Reading a two-helix minibinder against SpoVG, one substitution at a time

The target is the putative septation protein SpoVG from Bacteria.

Target sequence: MEITDVRVRKLTNTGKMRALVSVTLDDAFVVHDIKVIEGEKGLFIAMPSRKASDGIFRDIAHPINTETRNIMQKLILDSYIKSLDEPDDVVTSSKEAEKVEVLV

Starting binder, a minibinder of 63 residues: SSEEIERLEEELDKLLDEFIDVIEKYQEAQENGGDDEEIRQKYMQKNVEVDEQFEKLEAALNS

Here is the predicted structure of the unmutated complex.
């Protein structure tokens, strides 16, 4: 699995919620509404969640292992930081994306 | 209105402070090797509450 595109929508007047991000996987699948949030320990991301009809909260999409989570967070946050030097929303091409190493 | 937007921003700020606190607690639980479903549910609940409040603010800004 490879992150092939990152789109950053910078926010204003939303306090510690700094951006909304969309990521594209393998040029084939997109996850929307990833949040960039500025906490006391630095920036972190929140994957989208929903409230199910039974009242239980569930993730819509999330990384299932620590390595993927860390790579995803690094790439999203690097793209957000890069966007601070550019006008409006930033689309990061697959050429700048870090690959997820697949263990054989 | 400006007053409505300010009110929605203040509520969003409150929810964000609560969410950040829960995120830090959730990260601490994961570092200690815990599988704390209660904190995961609270994390996802606050995540949704932030989304809902942001949508209200965005709608007001675009009206």
């Amino acid at each position: 699995m490879e992150i092939t595109d990152v789109r950053v929508r910078k926010l204003t007047n939303t306090g510690k919620m700094r951006a909304l991000v969309s990521v594209t996987l393998d040029d084939a699948f997109v996850v929307h509404d990833i949040k960039v949030i500025e906490g006391e320990k630095g920036l972190f991301i929140a994957m989208p969640s929903r409230k199910a009809s039974d009242g239980i909260f569930r993730d819509i999409a999330h990384p299932i292992n620590t390595e993927t989570r860390n790579i995803m967070q690094k790439l999203i946050l690097d793209s957000y930081i890069k966007s601070l030097d550019e006008p409006d929303d930033v689309v990061t091409s697959s050429k700048e994306a870090e690959k997820v190493e697949v263990l054989v | 209105s400006s007053e409505e937007i300010e009110r929605l921003e203040e509520e969003l700020d409150k929810l964000l402070d609560e969410f950040i606190d829960v995120i830090e607690k959730y990260q601490e639980a994961q570092e200690n090797g815990g599988d704390d479903e209660e904190i995961r549910q609270k994390y996802m609940q606050k995540n949704v509450e932030v989304d809902e409040q942001f949508e209200k603010l965005e709608a007001a800004l675009n009206s």

No laboratory measurements stand behind what follows: the structures and the effects on binding are all computational predictions.

The first round makes four substitutions in the binder at once. On helix 1, L12R replaces a leucine resting on the target's T14, and I20T replaces an isoleucine set against K16, I37 and G39. On helix 2, M44W replaces a methionine touching S49, F57, R58 and D59, and E58F removes a glutamate that forms a salt bridge with R9. The combination ranks far worse, so the template stays as it was. W44 keeps its predecessor's neighbours and adds a hydrogen bond to D59, but T20 loses I37 and G39, and F58 finds no lasting partner. Lost nonpolar contact and lost charge pairing may both contribute; the round cannot separate them.

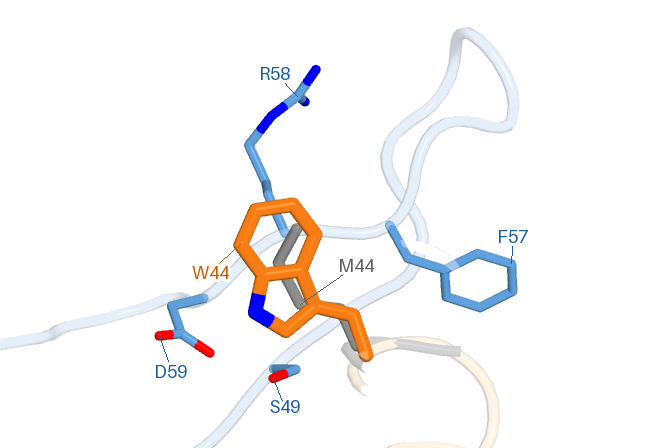
M44W in close-up, with the old side chain gray, the new one orange and the target's S49, F57, R58 and D59 blue. In every panel, a dashed line is a polar contact in that particular model; the text goes by what most predictions agree on, which may be fewer bonds.

The next round tries F54H alone. F54, on the binder's helix 2, lies against the target's L11, T14, M17 and L20. The substitution ranks about level with the template, which is kept. H54 still reaches L11 and M17 but not T14 or L20. Histidine is smaller and more polar, yet still aromatic, which may be why the change costs so little.

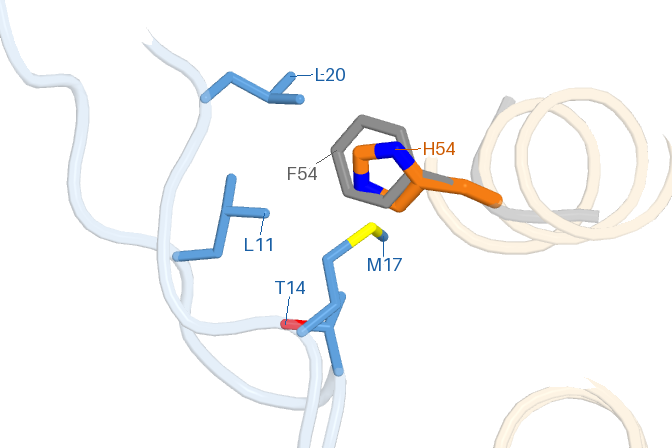
F54H beside the target's L11, T14, M17 and L20.

R40K follows, also on helix 2, where R40 forms a salt bridge with the target's D59. The modelled interface is essentially unchanged, and the template stands. K40 keeps the positive charge but makes no lasting contact with the target. The likely inference is that this salt bridge contributes little to the prediction.

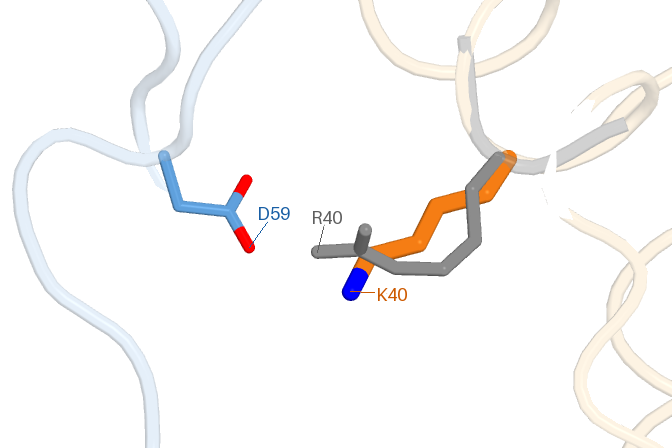
R40K beside the target's D59.

V48Q puts a polar side chain where helix 2 of the binder sets a valine against S49, R50 and F57. The modelled interface deteriorates badly, and the substitution is dropped. Q48 stays close to R50 and F57 and gains a hydrogen bond to the backbone of K51, but contact with S49 goes, and neighbouring Q41 and M44 each lose a contact too. A nonpolar side chain probably suits this spot better than an amide, even one that finds a hydrogen bond.

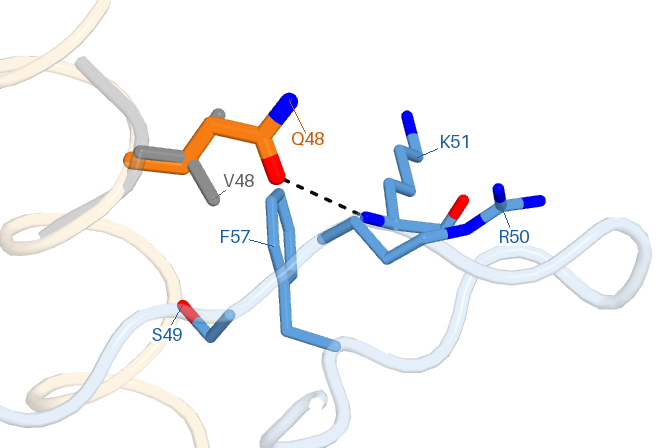
V48Q beside the target's S49, R50, K51 and F57.

M44H returns to the methionine that touches S49, F57, R58 and D59, this time by itself. It ranks about the same as the template, so M44 remains. H44 keeps all four neighbours and adds a hydrogen bond to S49, while the nearby salt bridge between R40 and D59 disappears. The extra polar contact seems to bring no clear predicted gain.

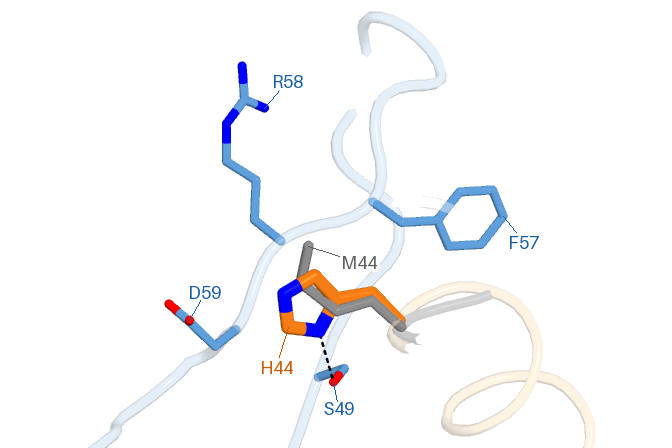
M44H beside the target's S49, F57, R58 and D59.

F54L tests a nonpolar but non-aromatic side chain where F54 meets L11, T14, M17 and L20. This one ranks worse, and F54 is retained. L54 holds on to M17 alone. Leucine has no aromatic ring and is smaller than phenylalanine, so it probably fills this part of the interface less well.

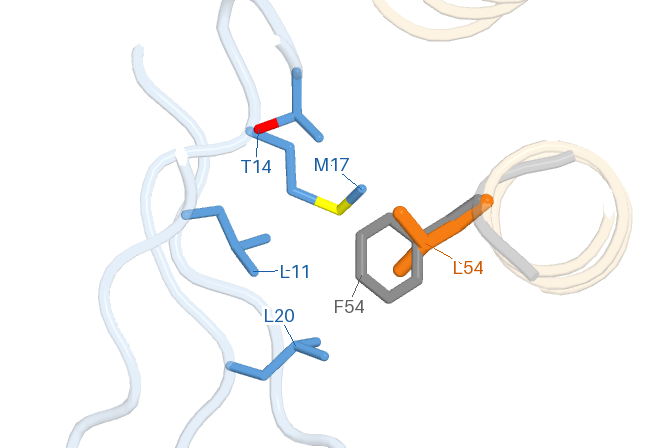
F54L beside the target's L11, T14, M17 and L20.

Another four-part round combines D13E, L16R and Q30K on helix 1 with F54M on helix 2. In the template, D13 sits at the edge of T14 and G15, L16 rests on K16 and M17, Q30 only grazes R69, and F54 covers its usual four residues. Together the substitutions are expected to reduce affinity sharply, and none is carried forward. R16 now touches T14 and M17, M54 keeps M17 and L20, and E13 and K30 have no lasting contact. Placing a positive charge near the target's K16 could hurt, as could losing the ring at 54, but neither can be singled out.

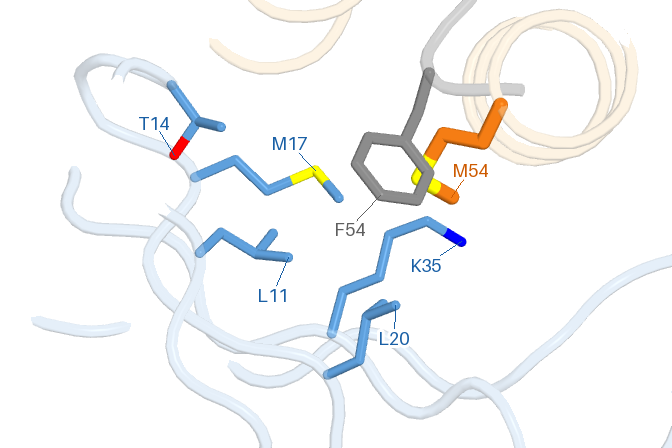
F54M beside the target's L11, T14, M17, L20 and K35.

D13E is then tried alone, lengthening an acidic side chain that has only marginal contact with T14 and G15. It makes no real difference to the ranking, and D13 stays. E13 loses even that marginal contact. With the charge unchanged and so little contact to lose, a neutral result is unsurprising.

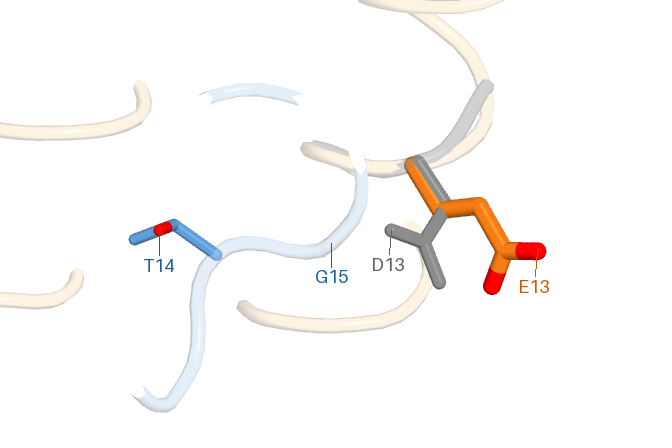
D13E beside the target's T14 and G15.

M44L replaces the helix 2 methionine near S49, F57, R58 and D59 with a more compact nonpolar residue. It ranks better than the template and is carried forward, so L44 is now part of the design. L44 touches only F57 and R58, so the number of neighbours does not explain the gain. One possibility is that a compact, nonpolar side chain suits the contact with F57.

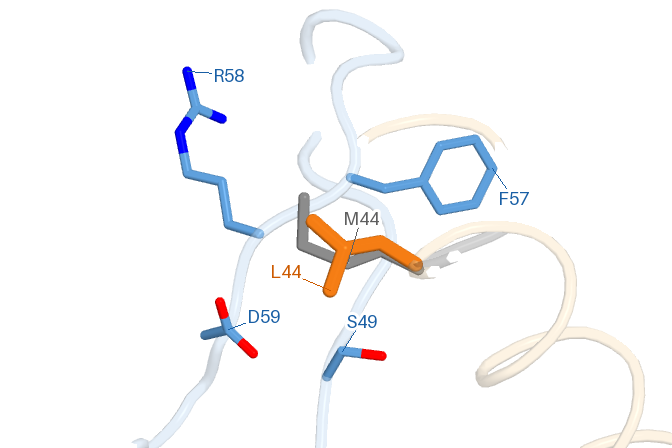
M44L beside the target's S49, F57, R58 and D59.

On the new template, N47S shortens a helix 2 asparagine that hydrogen-bonds to K35, to S49 and to the backbone of M47. The result ranks far worse, and N47 is kept. S47 retains only the hydrogen bond to K35. Serine is probably too short to replace the rest of asparagine's polar network.

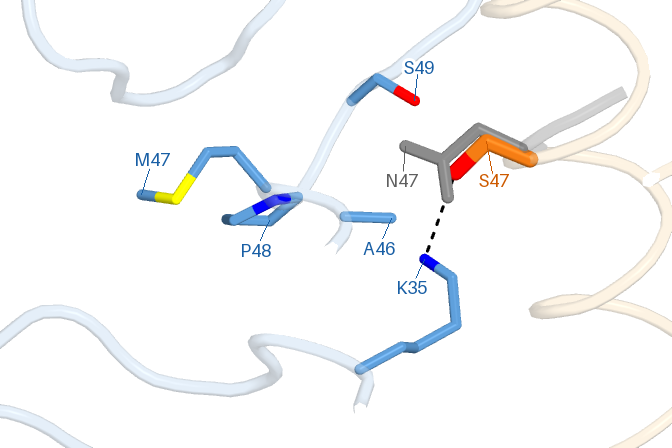
N47S beside the target's K35, A46, M47, P48 and S49.

F54H gets a second hearing now that L44 is in place; F54 still lies against L11, T14, M17 and L20. Once more the ranking hardly moves, and the template keeps its phenylalanine. H54 again touches L11 and M17 only. An aromatic side chain of either kind appears acceptable here.

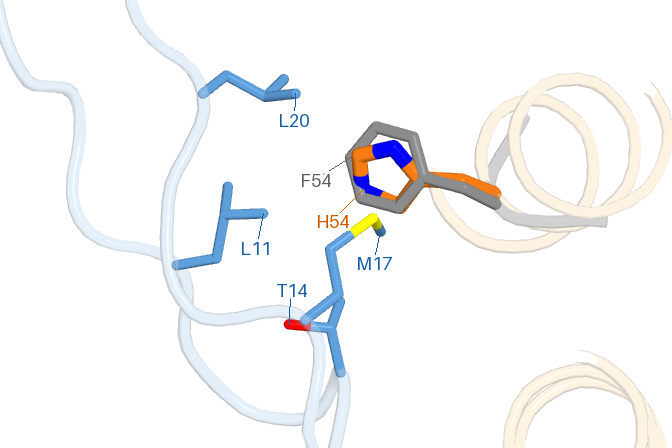
F54H, on the template carrying L44, beside the target's L11, T14, M17 and L20.

A29V enlarges a small nonpolar residue on helix 1 that has no lasting contact with the target. The outcome is neutral, and A29 stays. V29 does not reach the target either, which fits the lack of effect.

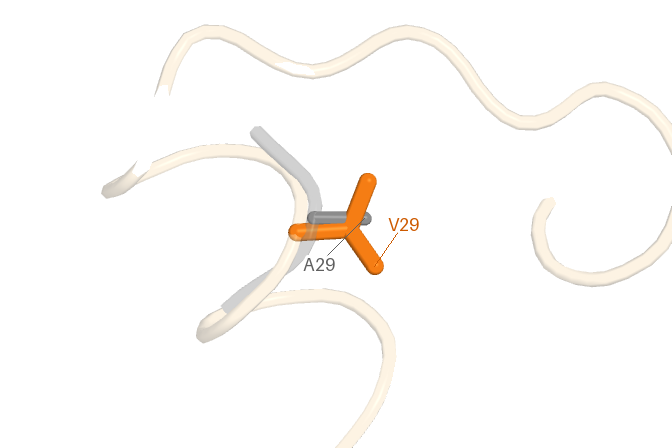
A29V on the binder's helix 1, with no target residue close enough to be drawn.

Q45R brings a positive charge to helix 2, where Q45 lies against the target's F57. The modelled interface neither gains nor loses appreciably, and Q45 is retained. R45 keeps the contact with F57. Arginine's long side chain can evidently stand in for glutamine here, with no clear benefit from its charge.

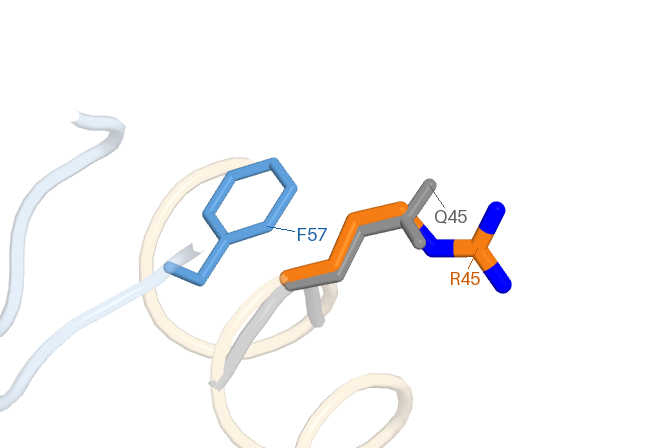
Q45R beside the target's F57.

Y43Q removes an aromatic ring from helix 2. Y43 makes only light contact with I45, A46 and M47. Even so, the substitution ranks worse and is not adopted. Q43 has no lasting contact with the target, and the salt bridge between R40 and D59 is lost as well. Since R40K showed little cost from losing that bridge, the missing bulk and aromatic character of tyrosine are the likelier cause.

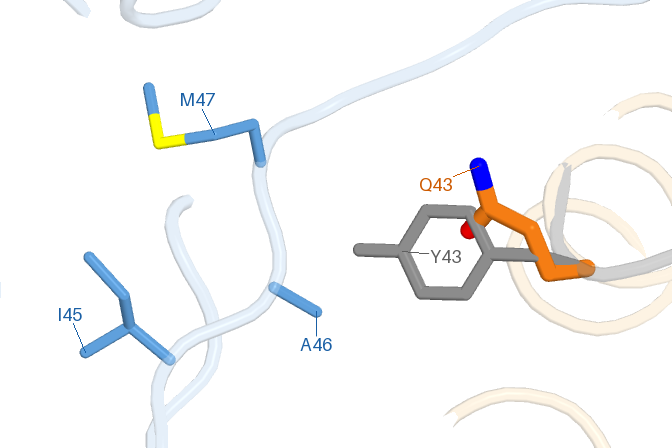
Y43Q beside the target's I45, A46 and M47.

Q41W offers a large aromatic side chain in place of Q41, which touches F57 and hydrogen-bonds to its backbone. The modelled interface deteriorates, and Q41 remains. W41 still lies against F57, but the hydrogen bond is gone. Added aromatic surface apparently does not make up for it.

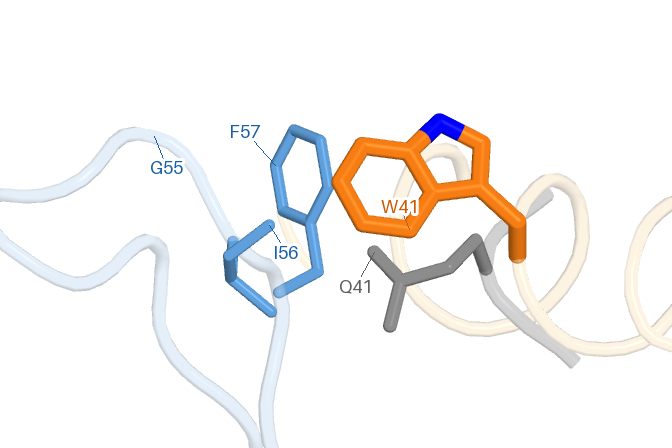
Q41W beside the target's G55, I56 and F57.

Four substitutions come together in the next round: F19L and Q30S on helix 1, R40K and L44F on helix 2. In the template F19 touches A46, Q30 skims R69, R40 pairs with D59, and L44 rests on F57 and R58. The set ranks far worse and is discarded whole. L19 now meets I37, F44 of the binder adds D59 to its neighbours, and S30 and K40 make no lasting contact. R40K was neutral alone on the earlier template, so suspicion falls on the others, perhaps the lost ring at 19 or the bulkier one at 44.

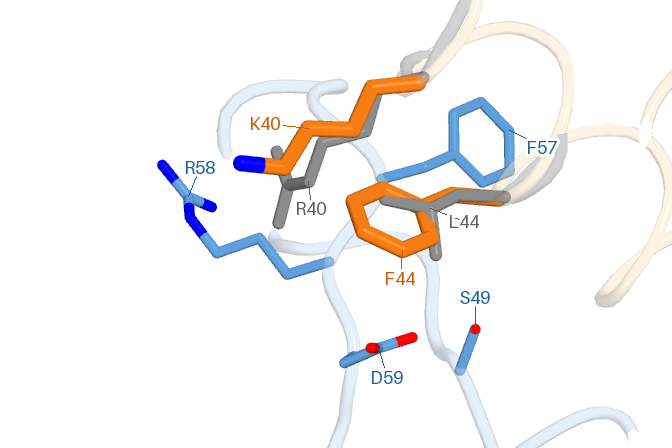
L44F and R40K beside the target's S49, F57, R58 and D59.

E24R reverses the charge of a helix 1 residue that lies at the fringe of the target's K41 and F44. It ranks about even with the template, and E24 is kept. R24 has no lasting contact. Because E24 had so little hold on the target, even a reversed charge seems to matter little.

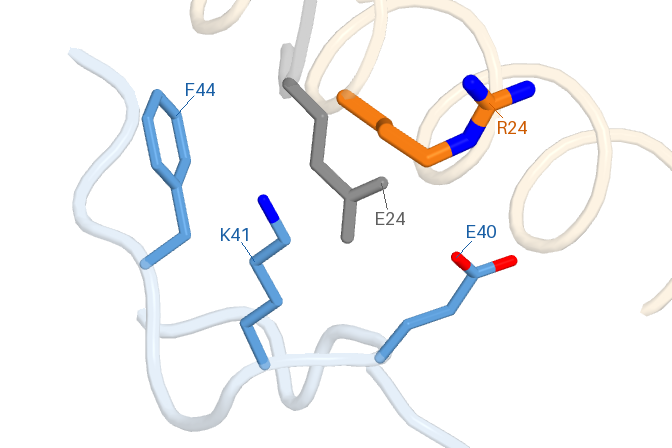
E24R beside the target's E40, K41 and F44.

The next round joins E24P and Q30L on helix 1 with I39L and Q45R on helix 2. E24 is at the fringe of K41 and F44, Q30 grazes R69, I39 does not touch the target, and Q45 lies against F57. Together they are expected to enhance affinity, and all four enter the template. L30 now rests on R69, R45 keeps F57, and P24 and L39 make no lasting contact. Elsewhere, I23 reaches I37 and D51 adds contact with K35. Q45R was neutral alone, so the new nonpolar contact from L30 is a plausible contributor, though untested by itself.

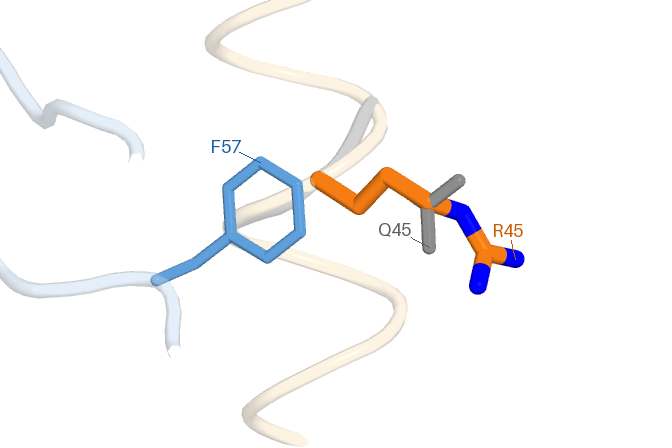
Q45R, one of the four substitutions made together, beside the target's F57.

F54H is tried on this updated template too, where F54 still covers L11, T14, M17 and L20. The ranking is again about the same, and F54 stays. H54 keeps L11 and M17, as before. The tolerance for histidine therefore does not seem to depend on the other changes.

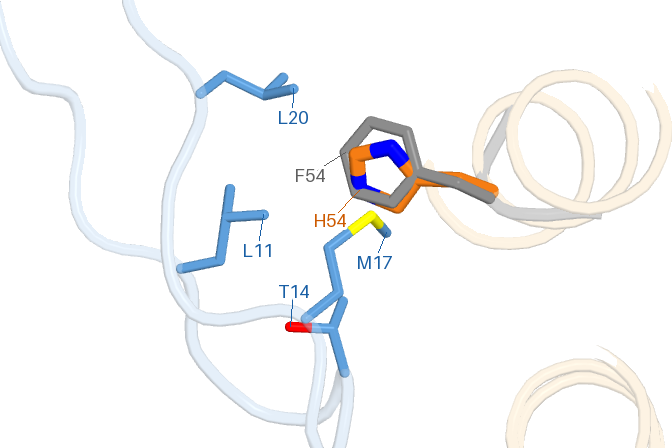
F54H, on the template carrying all five adopted substitutions, beside the target's L11, T14, M17 and L20.

That was the last round. The best design is the template it leaves in place, carrying M44L, E24P, Q30L, I39L and Q45R, and it ranks far better than the starting binder.

Final binder: SSEEIERLEEELDKLLDEFIDVIPKYQEALENGGDDEELRQKYLRKNVEVDEQFEKLEAALNS

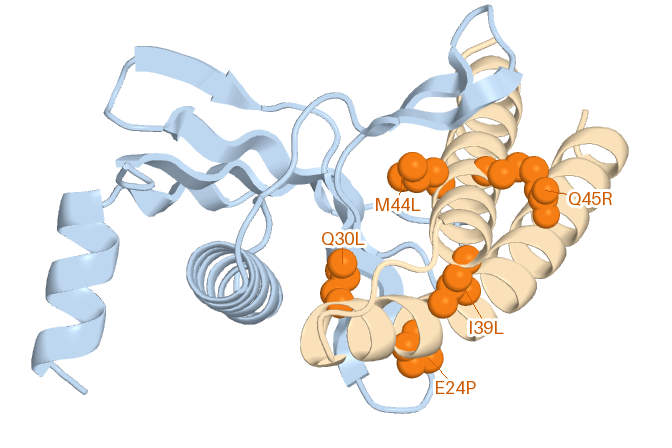
The whole final complex, with the target pale blue, the binder pale orange and the side chains that differ from the start shown as orange spheres.

What the predictions favor is a helix 2 that mixes nonpolar contacts with a few well-placed polar ones. Position 54 wants an aromatic side chain against L11 and M17: phenylalanine and histidine rank alike, while leucine falls behind. Position 48 favors nonpolar valine over glutamine. Position 44 favors leucine near F57 and R58; histidine only matches the original methionine, and the larger tryptophan and phenylalanine appear only in failed combinations, so their own effects are uncertain. Position 43 favors tyrosine over glutamine, despite its light contact.

The polar anchors are N47, which bonds to K35, S49 and the backbone of M47, and Q41, which bonds to the backbone of F57. Avoid shortening the first to serine or trading the second for tryptophan. The salt bridge from R40 to D59 looks dispensable. Those from D17 to K16, D51 to K35 and E58 to R9 suit the target's basic residues, but no round tests any of them alone.

On helix 1, a nonpolar residue at position 30, beside R69, is promising but unproven in isolation. Keeping L12, L16, F19 and I20 nonpolar is the cautious choice, since changes there appear only in combinations that rank far worse. Positions 13, 24, 29 and 45 tolerate the single substitutions tried, which makes them places to adjust other properties rather than to seek stronger predicted binding.